Mutating a nanobody against a PqqD family protein

The target is a PqqD family protein from the Terrabacteria group.

Target sequence: MRVKQGFVMREVAGVGVVIATGEASKAFHGMIKLNDTGQLIWRGLEEDLSVDEIVERMVSTYDVDPETARADVEEFLAKAREANLLDE

Starting nanobody, numbered sequentially along the chain: QVQLVESGGGLVQVGGSLRLSCVVSGSYSGRSSMGWYRQAPGKRREMVADIFLMQMEIYAGSVKGRFTISRDNAKKTSYLQMNNVKPEDTGVYYCRLRQGGDYWGQGTQVTVSS

Predicted complex (target, then binder):
């Protein structure tokens, strides 16, 4: 599962700011702000990682149990889909 | 029962600031999403900002750089800080909570005057 092509993320003072350019701007015209955890998930989606792979990165990077990490990733994906950010 | 009560609406001058609050009573999950929506006369209700798990804040293009959503789980409250308001920001603002169910507040009027 991957985010649409054309999103650009820039980190400002620890916050990831995402805007749409190119093809992504046809589906989304707003702005997204991501904390550290959200940035990790977003980068995983840019790399077309599976949920399991993203969860493994979260568990290896943060002091979080896998069950909580999976719930966070799945909620992130649900919101990204609702906001039309994902490339099927 | 889950109830959402908005406050902080009113009259504000162009270029001014206003802060909206939404307090949840009843069942509340900090892992839910909370959002702010608005509806101007003759228009569809539209998303303004949405926040979940402090991981992601999503803003409509018309408000980016001017509005900030935040949330305090201990107080079961969401906030919308509206800065540099414009006439097109006029409308009824609704709080939304999604936590298995989908809940809306009654709305609060914001009127931007010149």
């Amino acid at each position: 599962m991957r985010v649409k092509q054309g999103f650009v993320m820039r980190e400002v003072a620890g916050v990831g700011v995402v805007i749409a350019t190119g093809e992504a701007s046809k589906a989304f015209h707003g702005m997204i702000k991501l904390n550290d955890t959200g940035q990790l998930i977003w980068r995983g989606l840019e790399e077309d990682l599976s949920v399991d792979e993203i969860v493994e990165r979260m568990v290896s990077t943060y002091d979080v149990d896998p069950e909580t990490a999976r719930a966070d990733v799945e909620e992130f994906l649900a919101k990204a889909r609702e906001a039309n950010l994902l490339d099927e | 029962q889950v109830q959402l009560v908005e406050s902080g609406g009113g009259l504000v001058q162009v270029g001014g600031s206003l802060r909206l609050s939404c307090v949840v009573s009843g069942s509340y999950s900090g892992r839910s999403s909370m959002g702010w929506y608005r509806q101007a006369p003759g228009k569809r209700r539209e998303m303004v900002a949405d926040i979940f798990l402090m991981q992601m804040e999503i803003y409509a293009g018309s408000v980016k750089g001017r509005f900030t959503i935040s949330r305090d789980n201990a107080k079961k409250t969401s906030y919308l800080q509206m800065n540099n308001v414009k006439p097109e920001d006029t409308g009824v603002y609704y709080c939304r909570l999604r936590q298995g169910g989908d809940y809306w507040g009654q709305g609060t009027q914001v009127t931007v005057s010149s």

All structures and outcomes here come from model predictions, and none is an experimental measurement.

The variant with binder glutamine 55 to glutamate, in CDR2, is expected to bind on par with the starting design. Both residues make a backbone-to-backbone hydrogen bond with target Asn35. Glu55 adds packing against target Thr37 but brings its negative charge near target Asp72, and the two effects may cancel. The starting sequence remains the working design.

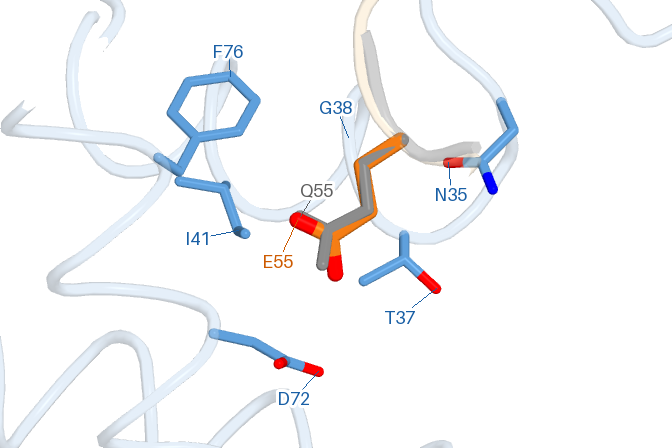
Glutamine 55 to glutamate near target Asn35, Thr37 and Asp72, with the old side chain gray, the new one orange and target residues blue. Each close-up shows one of several predicted models, with close polar atoms joined by dashes; only those that persist from model to model count as bonds in the text.

Against the working design, phenylalanine 52 to proline with glutamine 55 to glutamate is predicted to leave binding about unchanged. Pro52 keeps the ring's contact with target Lys79 but not with Glu75. Glu55 lies against target Asn35, Thr37, Gly38 and Phe76, and binder Leu53 gains packing. Offsetting this, perhaps, binder Asp50 loses its salt bridge to Lys79 and binder Met54 its hydrogen bond to Asn35. The pair is not kept.

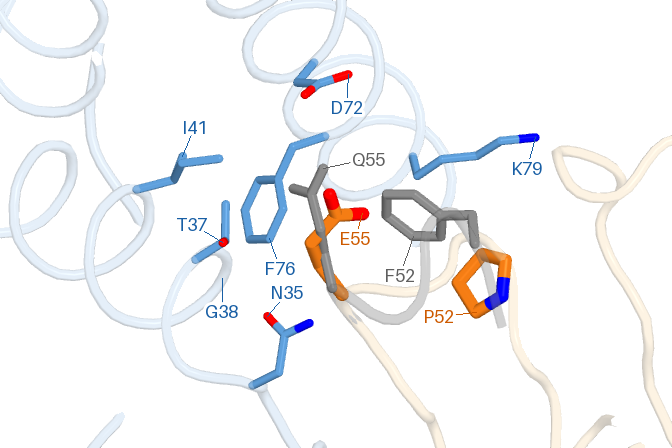
Phenylalanine 52 to proline and glutamine 55 to glutamate, with target Asn35, Thr37, Phe76 and Lys79.

The computed effect of serine 33 to asparagine, in CDR1, is neutral. Ser33 hydrogen bonds to target Lys79, whereas Asn33 only grazes it, which suggests that this bond contributes little here. Serine stays.

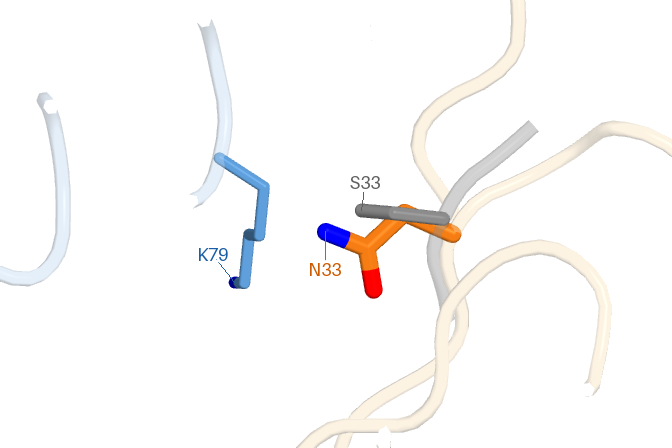
Serine 33 to asparagine beside target Lys79.

The variant with arginine 31 to phenylalanine and phenylalanine 52 to tryptophan is expected to bind far more weakly than the working design. Binder Arg31, in CDR1, forms a salt bridge with target Asp72, while the uncharged Phe31 just rests on Ala71. Trp52 retains target Lys79 but leaves Glu75. Losing the charge pair on this acidic helix is a plausible cause, though the mutations are not separated. Both are dropped.

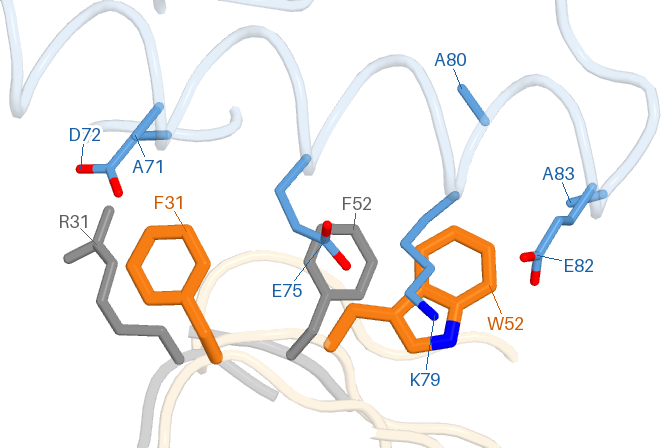
Arginine 31 to phenylalanine and phenylalanine 52 to tryptophan, with target Ala71, Asp72, Glu75 and Lys79.

Isoleucine 58 to threonine with tyrosine 59 to lysine is predicted to make a much poorer binder. In the working design, these CDR2 residues cover target Phe28, Met31 and Lys33, and the Tyr59 backbone bonds to the strand at Met31. The variant cannot be placed reliably on the target and is discarded. Possibly the polar replacements suit this largely nonpolar patch badly, especially a lysine facing Lys33.

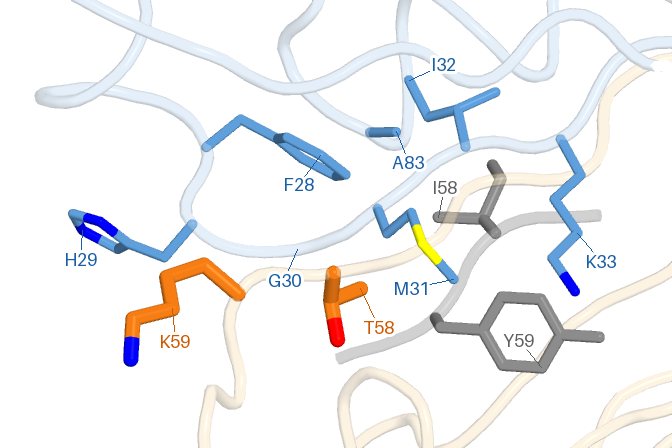
Isoleucine 58 to threonine and tyrosine 59 to lysine, laid onto the earlier design's pose near target Phe28, Met31 and Lys33.

The predicted effect of tyrosine 28 to leucine with leucine 53 to threonine is positive. Binder position 28, in CDR1, makes no lasting target contact with either residue. In CDR2, Leu53 only brushes target Asp72 and Glu75, while the shorter Thr53 settles against Glu75. Binder Arg31 and Gln55 gain packing, although Asp50 loses its salt bridge and Phe52 its contact with Glu75. Threonine may fit the polar helix face better, but a contribution from Leu28 cannot be excluded. This variant becomes the working design.

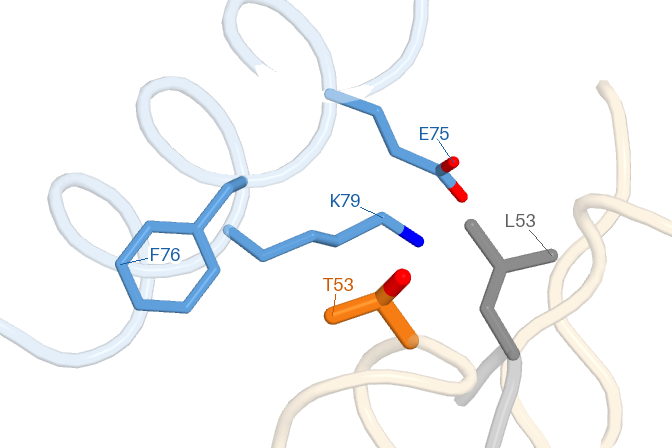
Leucine 53 to threonine near target Glu75, Phe76 and Lys79, with the old binder laid onto the new pose.

The glutamate 57 to aspartate variant is predicted to bind more weakly than the working design. This CDR2 position keeps its backbone hydrogen bond with target Lys33, so the contacts do not explain the decline. Aspartate is generally less comfortable in an extended strand, which might matter here. Glu57 stays.

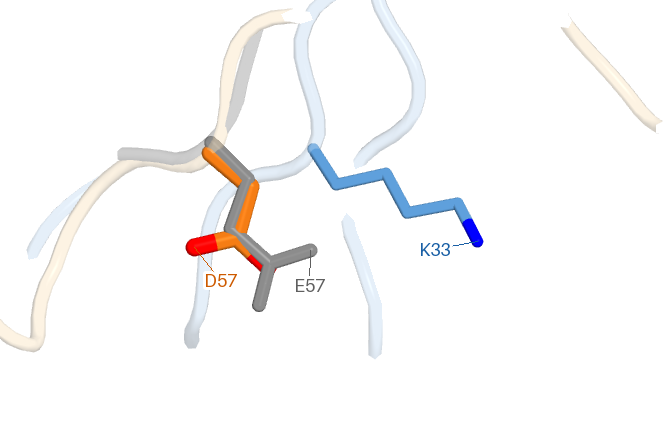
Glutamate 57 to aspartate beside target Lys33.

Against the working design, serine 33 to glycine with tyrosine 59 to asparagine is predicted to leave a far poorer binder. No dependable complex emerges. The mutations remove both the hydroxyl that bonds to target Lys79 and the ring that lies on target Met31 and Lys33. Since the Ser33 bond seemed dispensable earlier, the ring is the likelier loss. Neither mutation is kept.

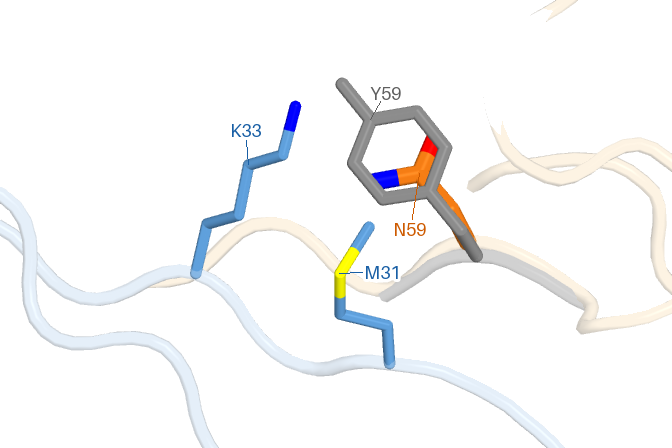
Tyrosine 59 to asparagine near target Met31 and Lys33.

The computed effect of tyrosine 59 to leucine is strongly negative. Leu59 preserves the backbone bond to target Met31 but no longer packs against Met31 or Lys33. Elsewhere, binder Asp50 regains its salt bridge, while Thr53 and Met56 lose contacts. This single mutation shows that Tyr59 itself matters in the model, probably because its flat ring covers those long side chains in a way leucine cannot. Tyrosine stays.

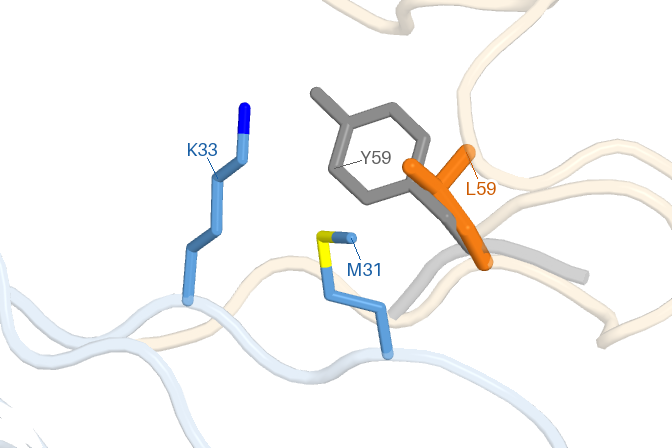
Tyrosine 59 to leucine near target Met31 and Lys33.

The variant with arginine 31 to asparagine and tyrosine 59 to tryptophan is predicted to show much weaker binding. Binder Arg31 by now forms salt bridges with both target Asp72 and Glu75, and the short, neutral Asn31 holds no steady contact. Trp59 keeps the backbone bond but not tyrosine's packing, so being aromatic appears insufficient. Binder framework residue Lys64 also comes off target Met31. Either mutation could be responsible, and both are dropped.

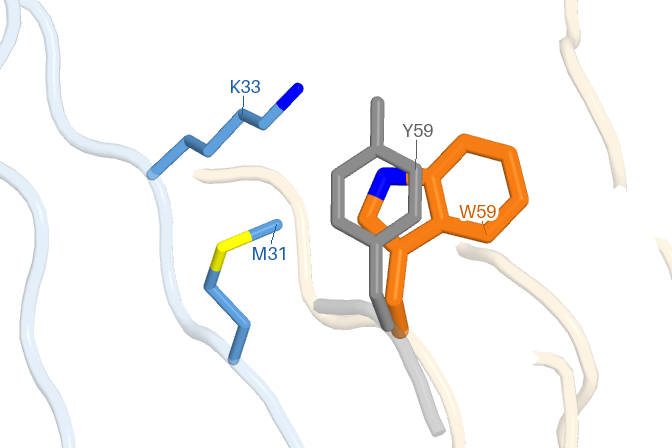
Tyrosine 59 to tryptophan near target Met31 and Lys33.

Serine 32 to alanine, in CDR1, is predicted to leave binding essentially as it is. Neither side chain engages the target consistently, and a new contact between binder Ile58 and target Ile32 brings no evident benefit. The working design is unchanged.

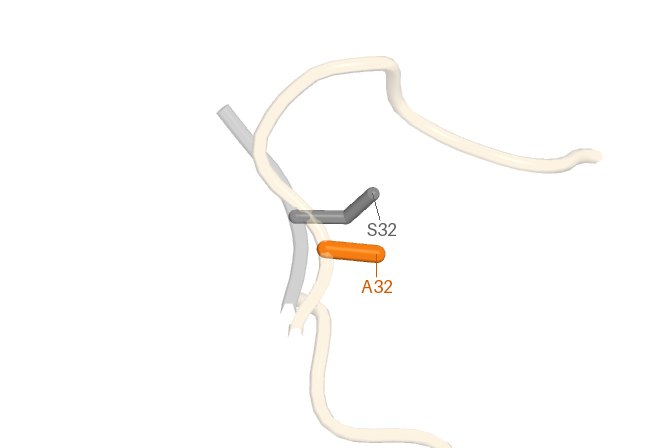
Serine 32 to alanine, with no target residue close enough to draw.

The modelled effect of methionine 54 to proline, in CDR2, is positive. Both residues hydrogen bond through the backbone to target Asn35. Binder Ile58 gains target Ile32 and binder Arg31 leaves Ala71, small shifts that hardly account for the result. Proline restricts the backbone and may hold the loop in its bound shape. Pro54 joins the working design.

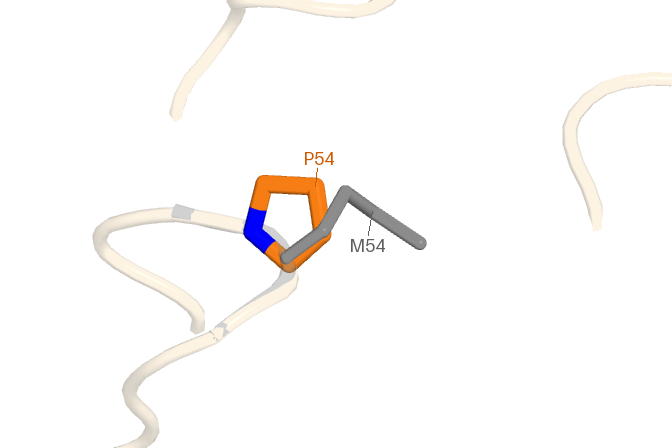
Methionine 54 to proline, with no target residue close enough to draw.

The variant with serine 33 to glycine and phenylalanine 52 to tryptophan is expected to bind more weakly than the working design. Gly33 gives up the hydrogen bond to target Lys79. Phe52 currently lies on target Lys79, Glu82 and Ala83, whereas Trp52 misses Glu82, and binder Arg98 in CDR3 loses its salt bridge to that residue. The larger ring may disturb this end of the helix, or glycine may loosen CDR1. The pair is set aside.

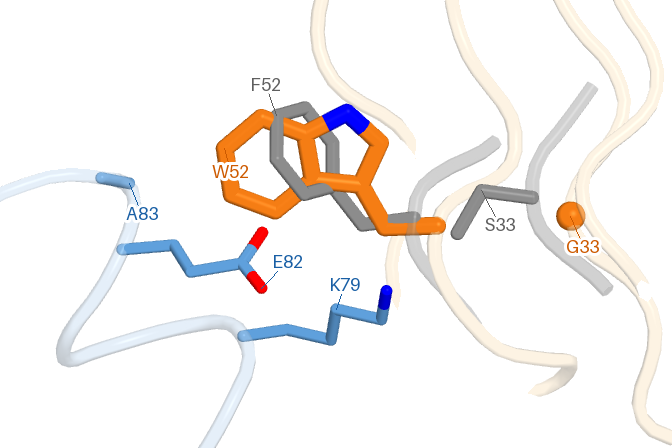
Serine 33 to glycine and phenylalanine 52 to tryptophan, with target Lys79, Glu82 and Ala83.

Against the working design, glutamate 57 to lysine with tyrosine 59 to asparagine is predicted to give a much poorer binder. Both backbone bonds to the target strand survive, but Asn59 lacks the packing on target Met31 and Lys33. As with leucine, that loss may be enough, and a positive charge near Lys33 could add to it. Neither mutation is kept.

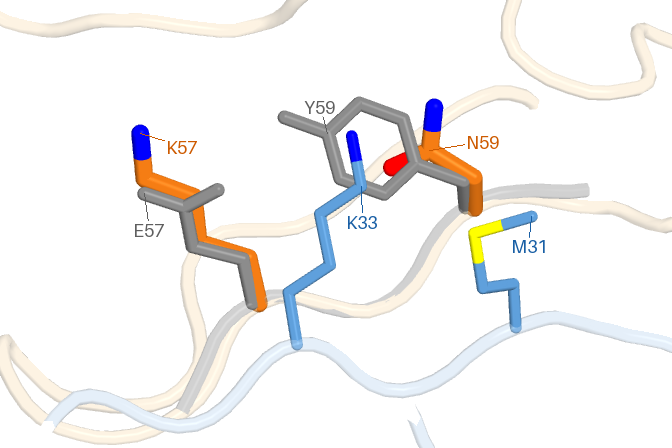
Glutamate 57 to lysine and tyrosine 59 to asparagine, with target Met31 and Lys33.

The predicted effect of proline 54 to serine with tyrosine 59 to glutamate is strongly negative. The modelled pose is too uncertain for contacts to be read. Glutamate could in principle pair with target Lys33, but the variant presumably suffers from losing the ring on Met31, the stiffening proline, or both. The working design stands.

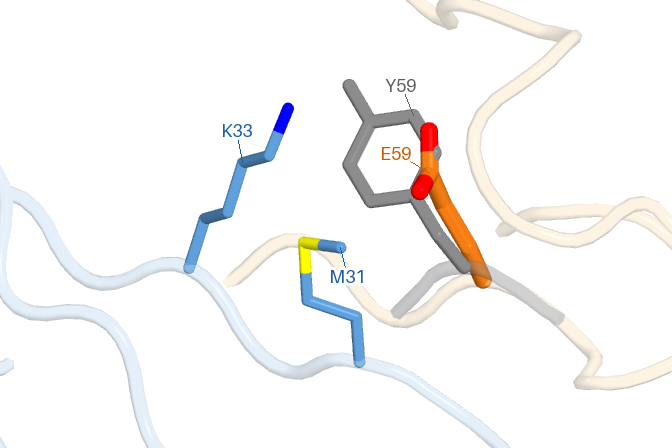
Tyrosine 59 to glutamate near target Met31 and Lys33.

The variant with phenylalanine 52 to proline and glutamine 55 to glutamate, now made alongside Leu28, Thr53 and Pro54, is predicted to bind more strongly than the working design. Pro52 touches only target Lys79. Glu55 keeps the glutamine's contacts with target Asn35, Thr37, Gly38 and Phe76, despite the nearby charge of Asp72. No contact is gained, so the explanation may lie in loop shape, with Pro52 complementing Thr53 and Pro54. The same pair was neutral in the starting sequence, so its value depends on context. Both mutations enter the working design.

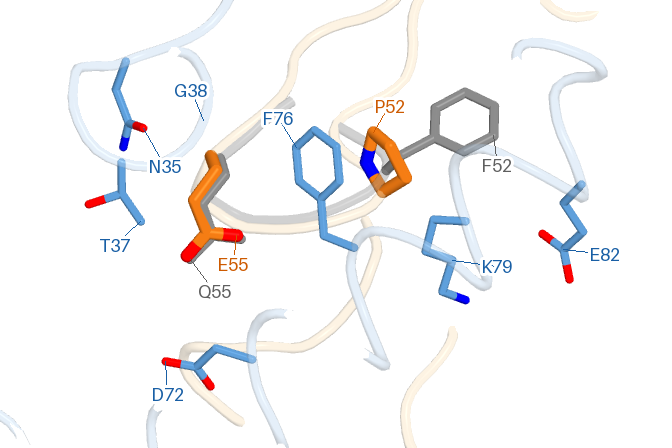
Phenylalanine 52 to proline and glutamine 55 to glutamate, with target Asn35, Thr37, Phe76 and Lys79.

Serine 33 to arginine with glutamate 55 to threonine is predicted to leave a far poorer binder. Arg33 forms a salt bridge with target Glu82, but binder Arg98 loses its own, and the new positive charge sits next to target Lys79. The shorter Thr55 no longer reaches target Gly38 or Phe76. Repulsion and lost packing are both plausible causes, and the pair is dropped.

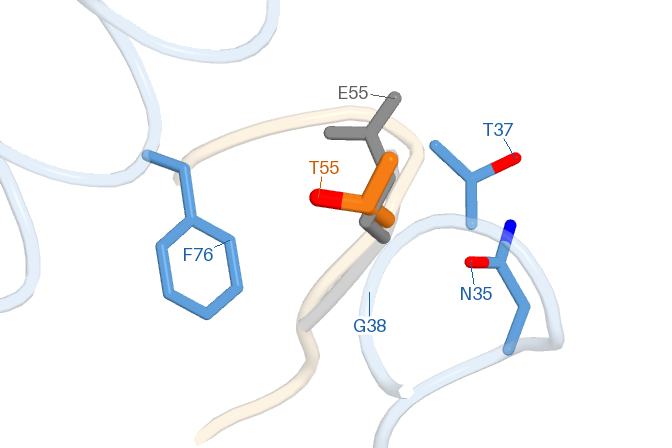
Glutamate 55 to threonine near target Asn35, Thr37, Gly38 and Phe76.

The computed effect of threonine 53 to glutamine is strongly negative. Gln53 keeps target Glu75 and Lys79 and adds Phe76, while binder Met56 loses target Ile32. The longer side chain may push CDR2 out of its best fit, so an extra contact need not help. Thr53 stays.

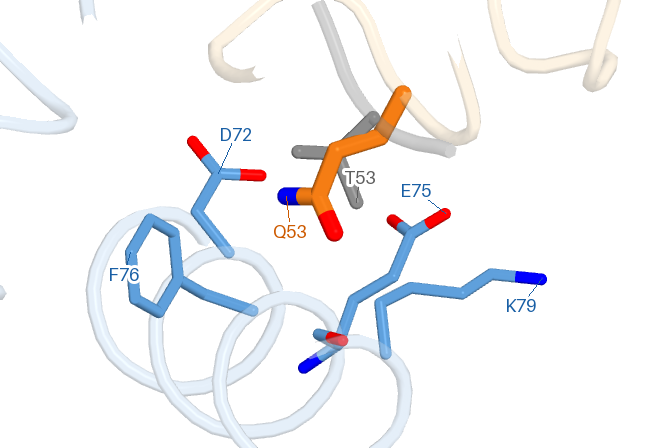
Threonine 53 to glutamine near target Asp72, Glu75, Phe76 and Lys79.

The best design overall carries Leu28, Pro52, Thr53, Pro54 and Glu55. It has a confidently modelled interface and is predicted to bind far better than the starting nanobody.

Final sequence: QVQLVESGGGLVQVGGSLRLSCVVSGSLSGRSSMGWYRQAPGKRREMVADIPTPEMEIYAGSVKGRFTISRDNAKKTSYLQMNNVKPEDTGVYYCRLRQGGDYWGQGTQVTVSS

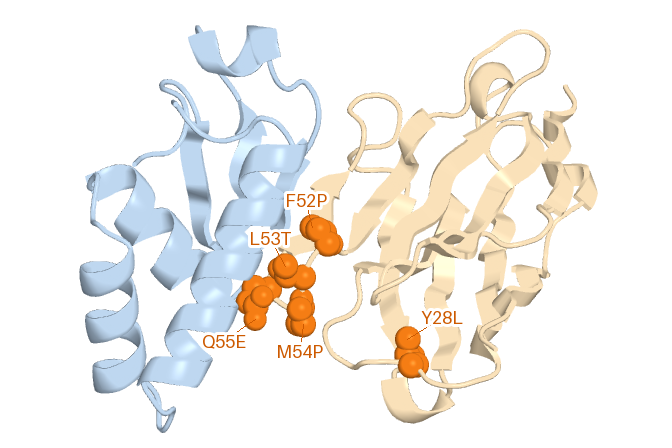
The final complex, with the target pale blue, the binder pale orange and the side chains that differ from the start as orange spheres.

The predictions favor a binder whose CDR2 backbone pairs with target Met31, Lys33 and Asn35, through binder positions 59, 57 and 55. Tyrosine at 59 appears especially important, as every variant replacing it fares far worse, even when the backbone bond survives. Glutamate is preferred to aspartate at 57, and long glutamate or glutamine at 55 reaches target Phe76. Nonpolar Met56 and Ile58 cover target Ile32, Leu34, Phe76 and Phe28, although neither is tested alone.

Against the target helix, the predictions favor a compact, probably rigid Pro52, Thr53 and Pro54 segment, with binder Arg31 pairing with target Asp72 and Glu75, and binder Arg98 with target Glu82. Serine or asparagine is tolerated at binder position 33. They argue against glutamine at 53 and, on the weaker evidence of paired mutations, against tryptophan at 52, an uncharged residue at 31, glycine or arginine at 33, threonine at 55 and lysine at 57.